A binder for this site on an HTH merR-type domain-containing protein from a Verrucomicrobiota bacterium must satisfy several kinds of chemistry at once. An exposed strand edge offers backbone hydrogen bonds, the hydrophobic side chains around it need cover, and a neighbouring helix presents both arginines and tyrosines.

Target sequence: MSKSLSIEELAAEVQEWVQAHRVVPANGQAAEAISERNIRYYRTLGLVDPPLSGGQRGFGEKHKLQLIGIRLLQAHGLPLRRIRELLFGLDERKLRELLHRGAREFGGATPATAGLDFSRPEQWNVTPLVDGFLLVSRSGEPLPPATLRKINDLLKTSI

The starting design is a 94-residue minibinder: SNIELSEPVIFKTKKGTKVIMILVDDDEEEGKPLFLFKIKGVSSEEMAENAKYFFEAAELFEQYLGGQLSEKELIKKVDKVVDKLVKDVEKARQ

The two are predicted to dock like this:
Amino acid sequence: MSKSLSIEELAAEVQEWVQAHRVVPANGQAAEAISERNIRYYRTLGLVDPPLSGGQRGFGEKHKLQLIGIRLLQAHGLPLRRIRELLFGLDERKLRELLHRGAREFGGATPATAGLDFSRPEQWNVTPLVDGFLLVSRSGEPLPPATLRKINDLLKTSI
Amino acid sequence: SNIELSEPVIFKTKKGTKVIMILVDDDEEEGKPLFLFKIKGVSSEEMAENAKYFFEAAELFEQYLGGQLSEKELIKKVDKVVDKLVKDVEKARQ
């Protein structure tokens, strides 16, 4: 962990890599630089490690490799759920190996696709909440009542 | 556990329907994002009865949150989904 980056420096380094390697979004739209919104969502999914410290410069090389890996796999059309299955638990060495091999080995017909079972249908759950909100999740199980109360409380005070 | 709400995405559709979309981050539910939707003029129960549209909206919102869809494209696509929802809700009310 010799490198210490701010979130802006991290985003810039990732964008520089993406541009240098001509990584183009699969949907044909111009790629935007990674934002704090994107990083927060990747954190929610477990795709990016927590910052190393609570300060402004909590990001390092592993965070950069994780973000580059996400962008590379997105460029080959993979949804984040699939990207999570490929990247989850990889250490820095394995991330470097993935980047060295390039997106072709992981996009479409790569061996990583062949080893995964996509036959299970996705399950969704919906729960009506206070103030006209609908809660939507990819879980087949209802959320615990305590969790629902916390969300309702937040909605009453924030929105 | 700590639960946080994202900054909402708020817009009005071309037909004037107000839409609110929020990510819920629960630190005990890693890997399972939670989404909140509100459509002004449609009850949460009516939205639940038409849940398929919110599965579609959640997929679009995920693409936006994950950097595969701009906010403008998200709004354009969700506008179309909400238009269909409102038509079905109005038909059911008749």

Every structure and every effect on binding described here is computed, not measured. Each round makes its replacements in the current lead, the best binder so far.

## Round 1: F54M and G66R

With F54M and G66R installed, the binder is predicted to be inferior to the starting design. M54, in the binder's second helix, still rests against target L134. Further along that helix, G66 makes backbone hydrogen bonds to target Y42 and Q74, whereas R66 hydrogen-bonds to Y41 and lies against Y41 and L80. A long side chain may disrupt the close approach that glycine allows, though this pairing cannot separate the two effects.

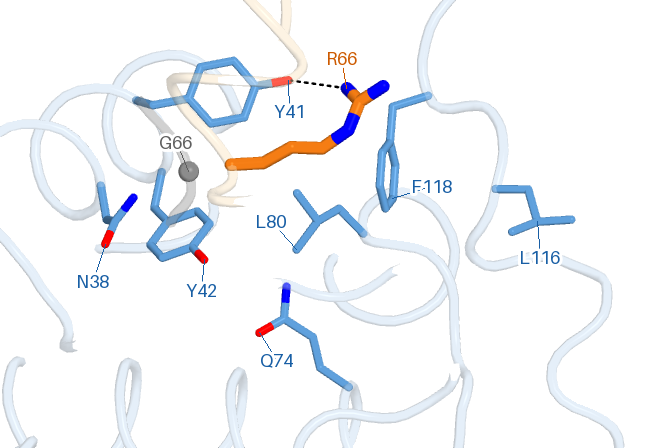
G66R near target Y41, Y42, Q74 and L80, with the old side chain gray, the new one orange and target residues blue. These views use one predicted model apiece and draw its polar contacts as dashes; the text follows the consensus of the predictions, so the two can differ.

## Round 2: F37R and A48L

F37R and A48L bring predicted binding far below that of the current lead. F37, in the binder's fourth strand, pairs its backbone with target L134 and covers V136. R37 does neither and only grazes G132. In the first helix, A48 has little contact with the target and L48 has none that persists. Placing a charge in the hydrophobic strand junction is a plausible cause, but the bulkier leucine may contribute.

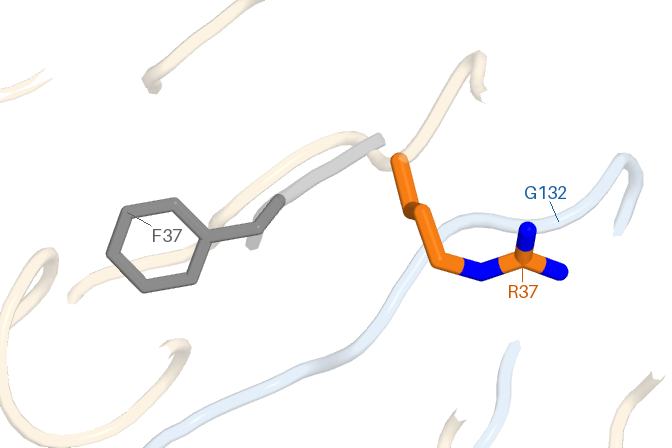
F37R near target G132, with the old binder superimposed on the new pose.

## Round 3: I3V and L36V

I3V and L36V leave the binder's modelled hold on the target tighter. V3, in the first strand, keeps target K150 and L154 but gives up T147 and I151. V36, in the fourth strand, keeps F133, L135 and L155 while trading I151 for L129. Binder L5 also reaches target I159. Valine favors strand geometry, and the smaller side chains may let the surfaces settle together. Both replacements enter the current lead, with the credit shared.

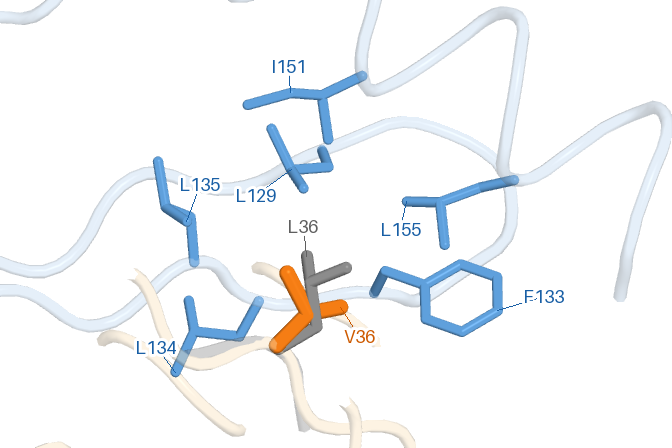
L36V among target L129, F133, L135, I151 and L155.

## Round 4: F35L

The F35L variant is expected to bind less tightly than the current lead. Like phenylalanine, leucine at this fourth-strand position hydrogen-bonds through its backbone to target V136 and touches its side chain. However, the pose shifts, and binder V3 and L5 lose target L154 and I159, respectively. The ring may help seat the binder in a way leucine cannot.

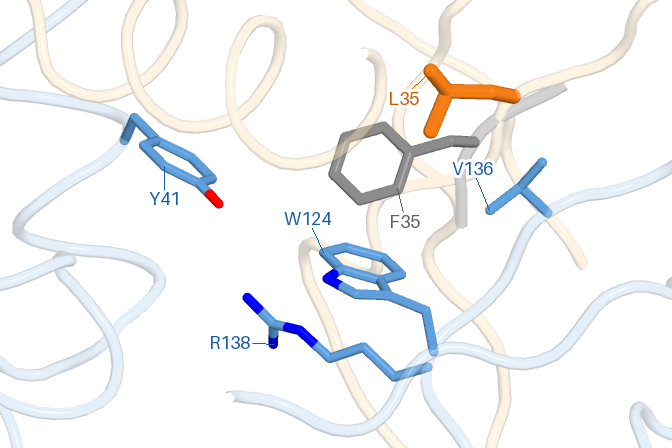
F35L beside target Y41, W124, V136 and R138.

## Round 5: L65F

With L65F installed, the model predicts an inferior binder. Either residue, late in the second helix, lies against target R37 and Y41 and makes a backbone hydrogen bond to N38. The ring finds no new partner, while nearby binder E62 stops packing against Y41, which suggests mild crowding.

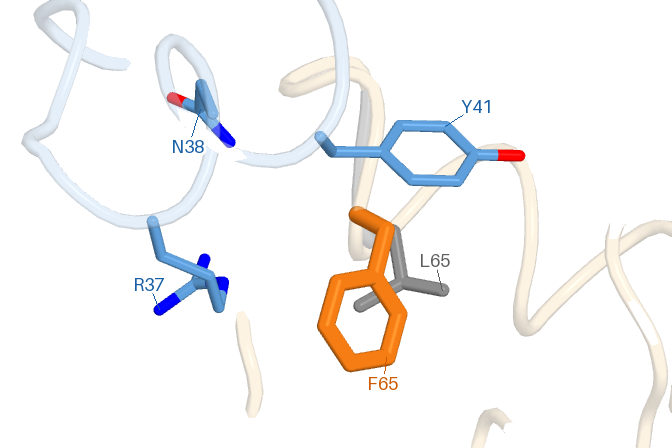
L65F beside target R37, N38 and Y41.

## Round 6: K32N

For K32N, computed binding is about level with the current lead. This binder loop residue exchanges a hydrogen bond to the backbone of target E141 for contact with S139. One peripheral contact seems to substitute for another, and the lead keeps its lysine.

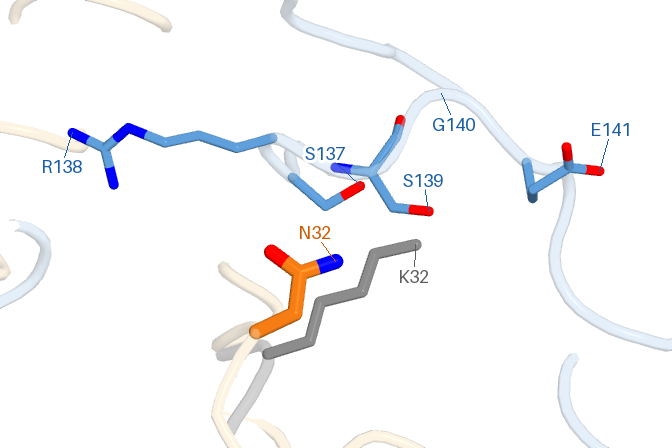
K32N beside the target segment from S137 to E141.

## Round 7: F55P

F55P tightens the predicted hold on the target. In the binder's second helix, F55 touches target W124 and V126, whereas P55 touches only W124. Elsewhere, binder E4 gains a salt bridge with target R40, and the backbone of binder E7 hydrogen-bonds to target E36.

Proline usually strains or bends a helix, and the smaller local contact does not explain the gain. A subtle reseating may favor the distant polar contacts. F55P joins the current lead.

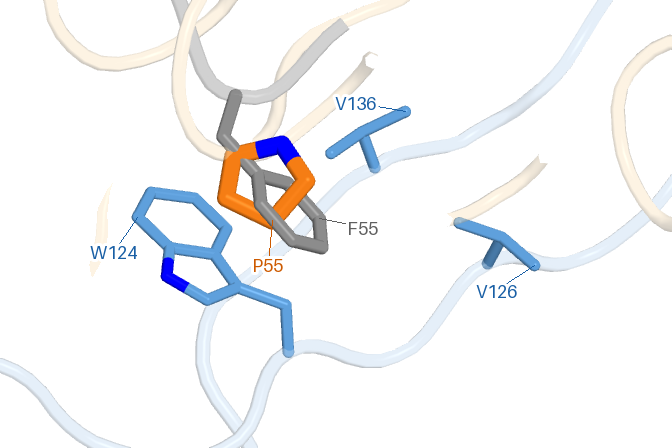
F55P beside target W124, V126 and V136.

## Round 8: I22E and F37Y

The complex carrying I22E and F37Y is predicted to be weaker than that of the current lead. Binder Y37 preserves the backbone pairing with target L134 and the contact with V136. In the third strand, I22 touches target I159, but E22 finds no lasting partner. Exchanging a hydrophobic contact for a carboxylate looks costly, although the tyrosine hydroxyl is not tested alone.

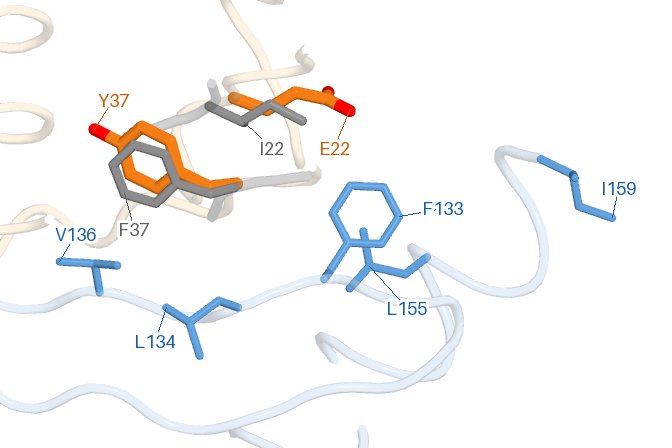
F37Y and I22E near target F133, L134, V136, L155 and I159.

## Round 9: F35E

With F35E installed, the binder is expected to be inferior. The backbone hydrogen bond to target V136 survives, but binder E4 and E7 lose their links to target R40 and E36. Glutamate is probably a poor match for these hydrophobic surroundings. As with leucine, preserving the backbone bond is not enough.

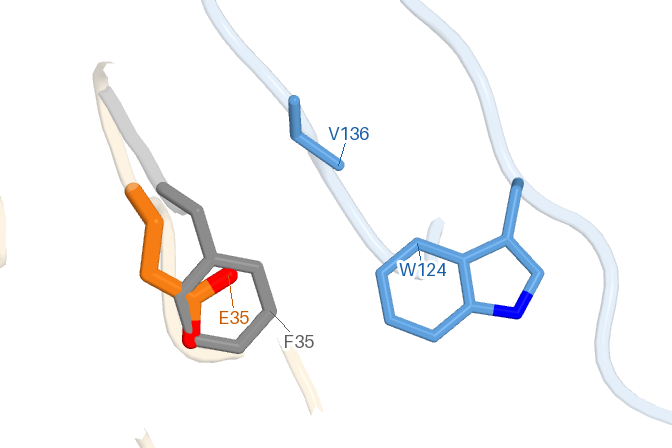
F35E beside target W124 and V136.

## Round 10: S6A and F54M

S6A with F54M gives roughly unchanged predicted binding. Binder loop position 6 only brushes target E36, R37 and R40, with or without its hydroxyl. M54 keeps target L134 and V136 and adds V126, so a flexible hydrophobic chain appears able to stand in for the ring. Neither replacement is carried forward.

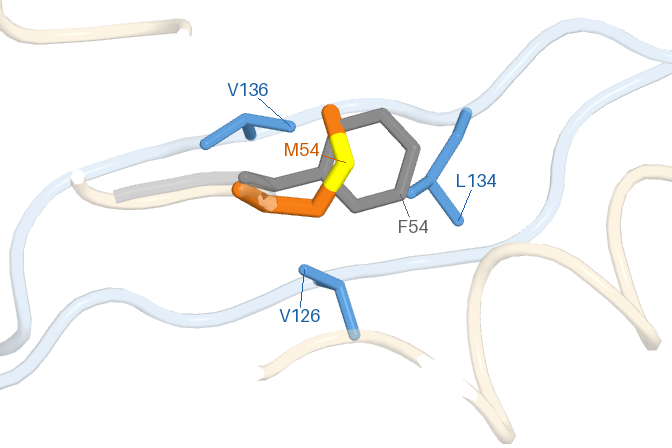
F54M against target V126, L134 and V136.

## Round 11: V24H and A58V

V24H and A58V leave the modelled hold far looser. In the binder's third strand, V24 sits against target I151, while H24 loses that contact and merely skims L143. In the second helix, V58 keeps alanine's contact with target W124 and adds V136. Binder V3 also loses its packing against target K150 and L154. The polar histidine, the branched valine or both may be too large for a close fit.

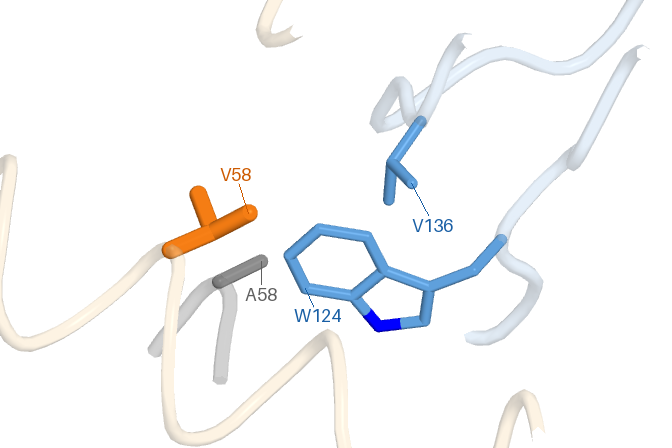
A58V beside target W124 and V136.

## Round 12: F35W and E71G

The variant with F35W and E71G is computed to bind less tightly than the current lead. Binder W35 retains the backbone bond to target V136 and packs against V136 and Y41. In the third helix, however, G71 loses glutamate's salt bridge with target R37 and its backbone hydrogen bond to E32. Those losses could outweigh the added packing, or tryptophan could itself fit poorly.

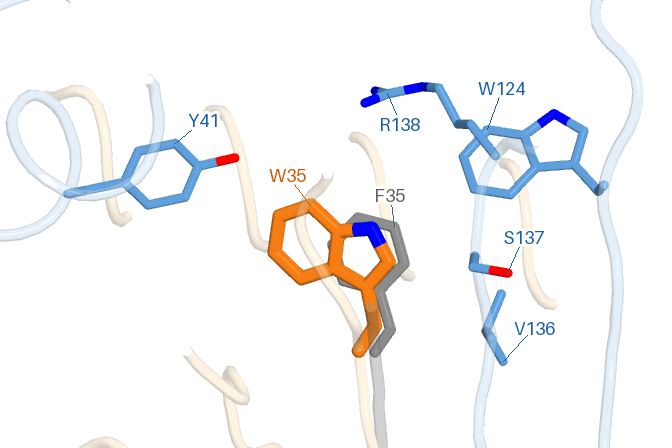
F35W among target Y41, W124, V136 and R138.

## Round 13: M47W

With M47W installed, the binder is predicted to be far inferior. M47, in the first helix, touches target F133 and L134, but W47 reaches only L134. Binder V3 again loses its packing against target K150 and L154. The rigid indole probably cannot follow a surface that methionine fits, and so disturbs the wider interface.

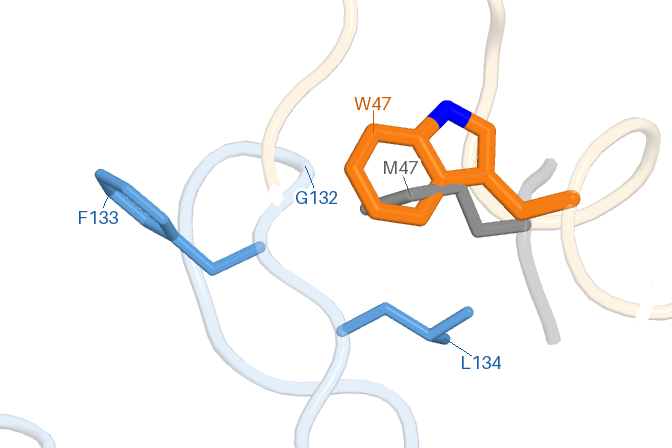
M47W beside target G132, F133 and L134.

## Round 14: K32Q

K32Q takes predicted binding down from the current lead. Binder K32 now only grazes target T44 and R138 through E141, and Q32 grazes just R138. The distant links from binder E4 and E7 to target R40 and E36 disappear. The local contacts do not explain the decline, particularly as asparagine is about neutral in the earlier lead.

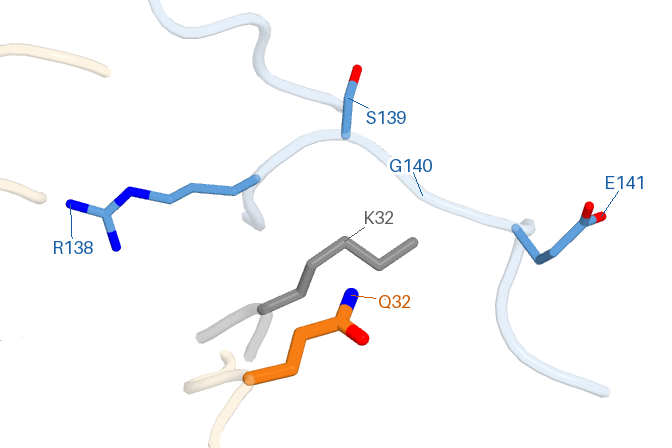
K32Q near target R138, S139, G140 and E141.

## Round 15: F54M and G66Q

F54M and G66Q loosen the expected hold on the target. Binder M54 makes the same contacts as in round 10. Q66 touches target Y41 and makes a backbone hydrogen bond to N38, but loses glycine's bonds to Y42 and Q74. Since F54M is tolerated alongside S6A, G66Q is the likelier cause, and it sacrifices the same bonds as G66R.

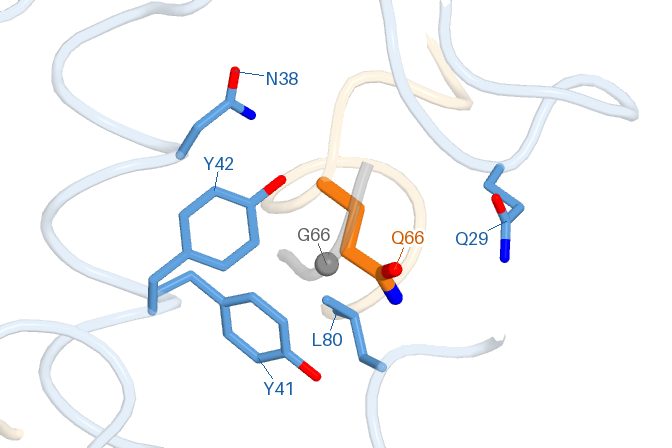
G66Q near target N38, Y41, Y42 and L80.

## What the predictions favor

The best design carries I3V, L36V and F55P. It is predicted to bind far better than the starting design, with a confidently modelled interface.

Its sequence is: SNVELSEPVIFKTKKGTKVIMILVDDDEEEGKPLFVFKIKGVSSEEMAENAKYFPEAAELFEQYLGGQLSEKELIKKVDKVVDKLVKDVEKARQ

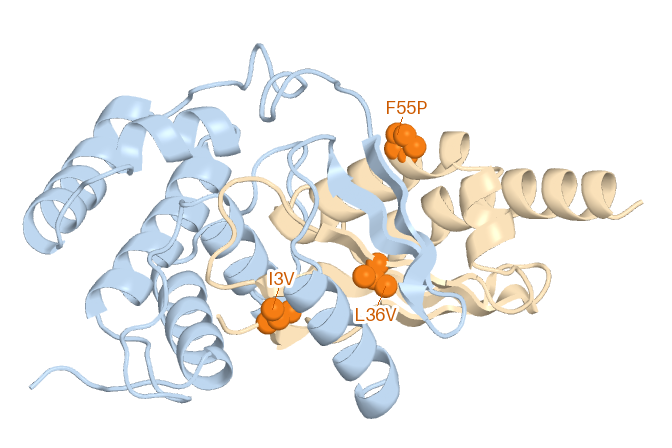
The whole final complex, with the target pale blue, the binder pale orange and side chains that differ from the start shown as orange spheres.

The predictions favor a binder whose strand pairs with the target's, through the backbones of binder F35 and F37 and target V136 and L134. Phenylalanine fares best at both positions among the variants tried. Around this junction, compact hydrophobic residues suit the target: the pair of valines at binder positions 3 and 36 toward target L154 and L155, and binder I22 and V24 toward target I159 and I151. Flexible methionine suits binder position 47, position 54 appears to accept phenylalanine or methionine, and proline is favored over phenylalanine at 55, beside target W124.

On the polar side, the best model pairs binder E4 and D25 with target R40, binder E71 with target R37, and binder E62 with target R138. Binder L65 covers target Y41, while G66 brings its backbone close to target Y42 and Q74.

The predictions argue against charged or polar residues in the hydrophobic strand positions, larger rings at binder positions 47 and 65, and long side chains at 66, with less certainty where replacements come in pairs. Overall they favor close fit and intact backbone hydrogen bonds over added bulk.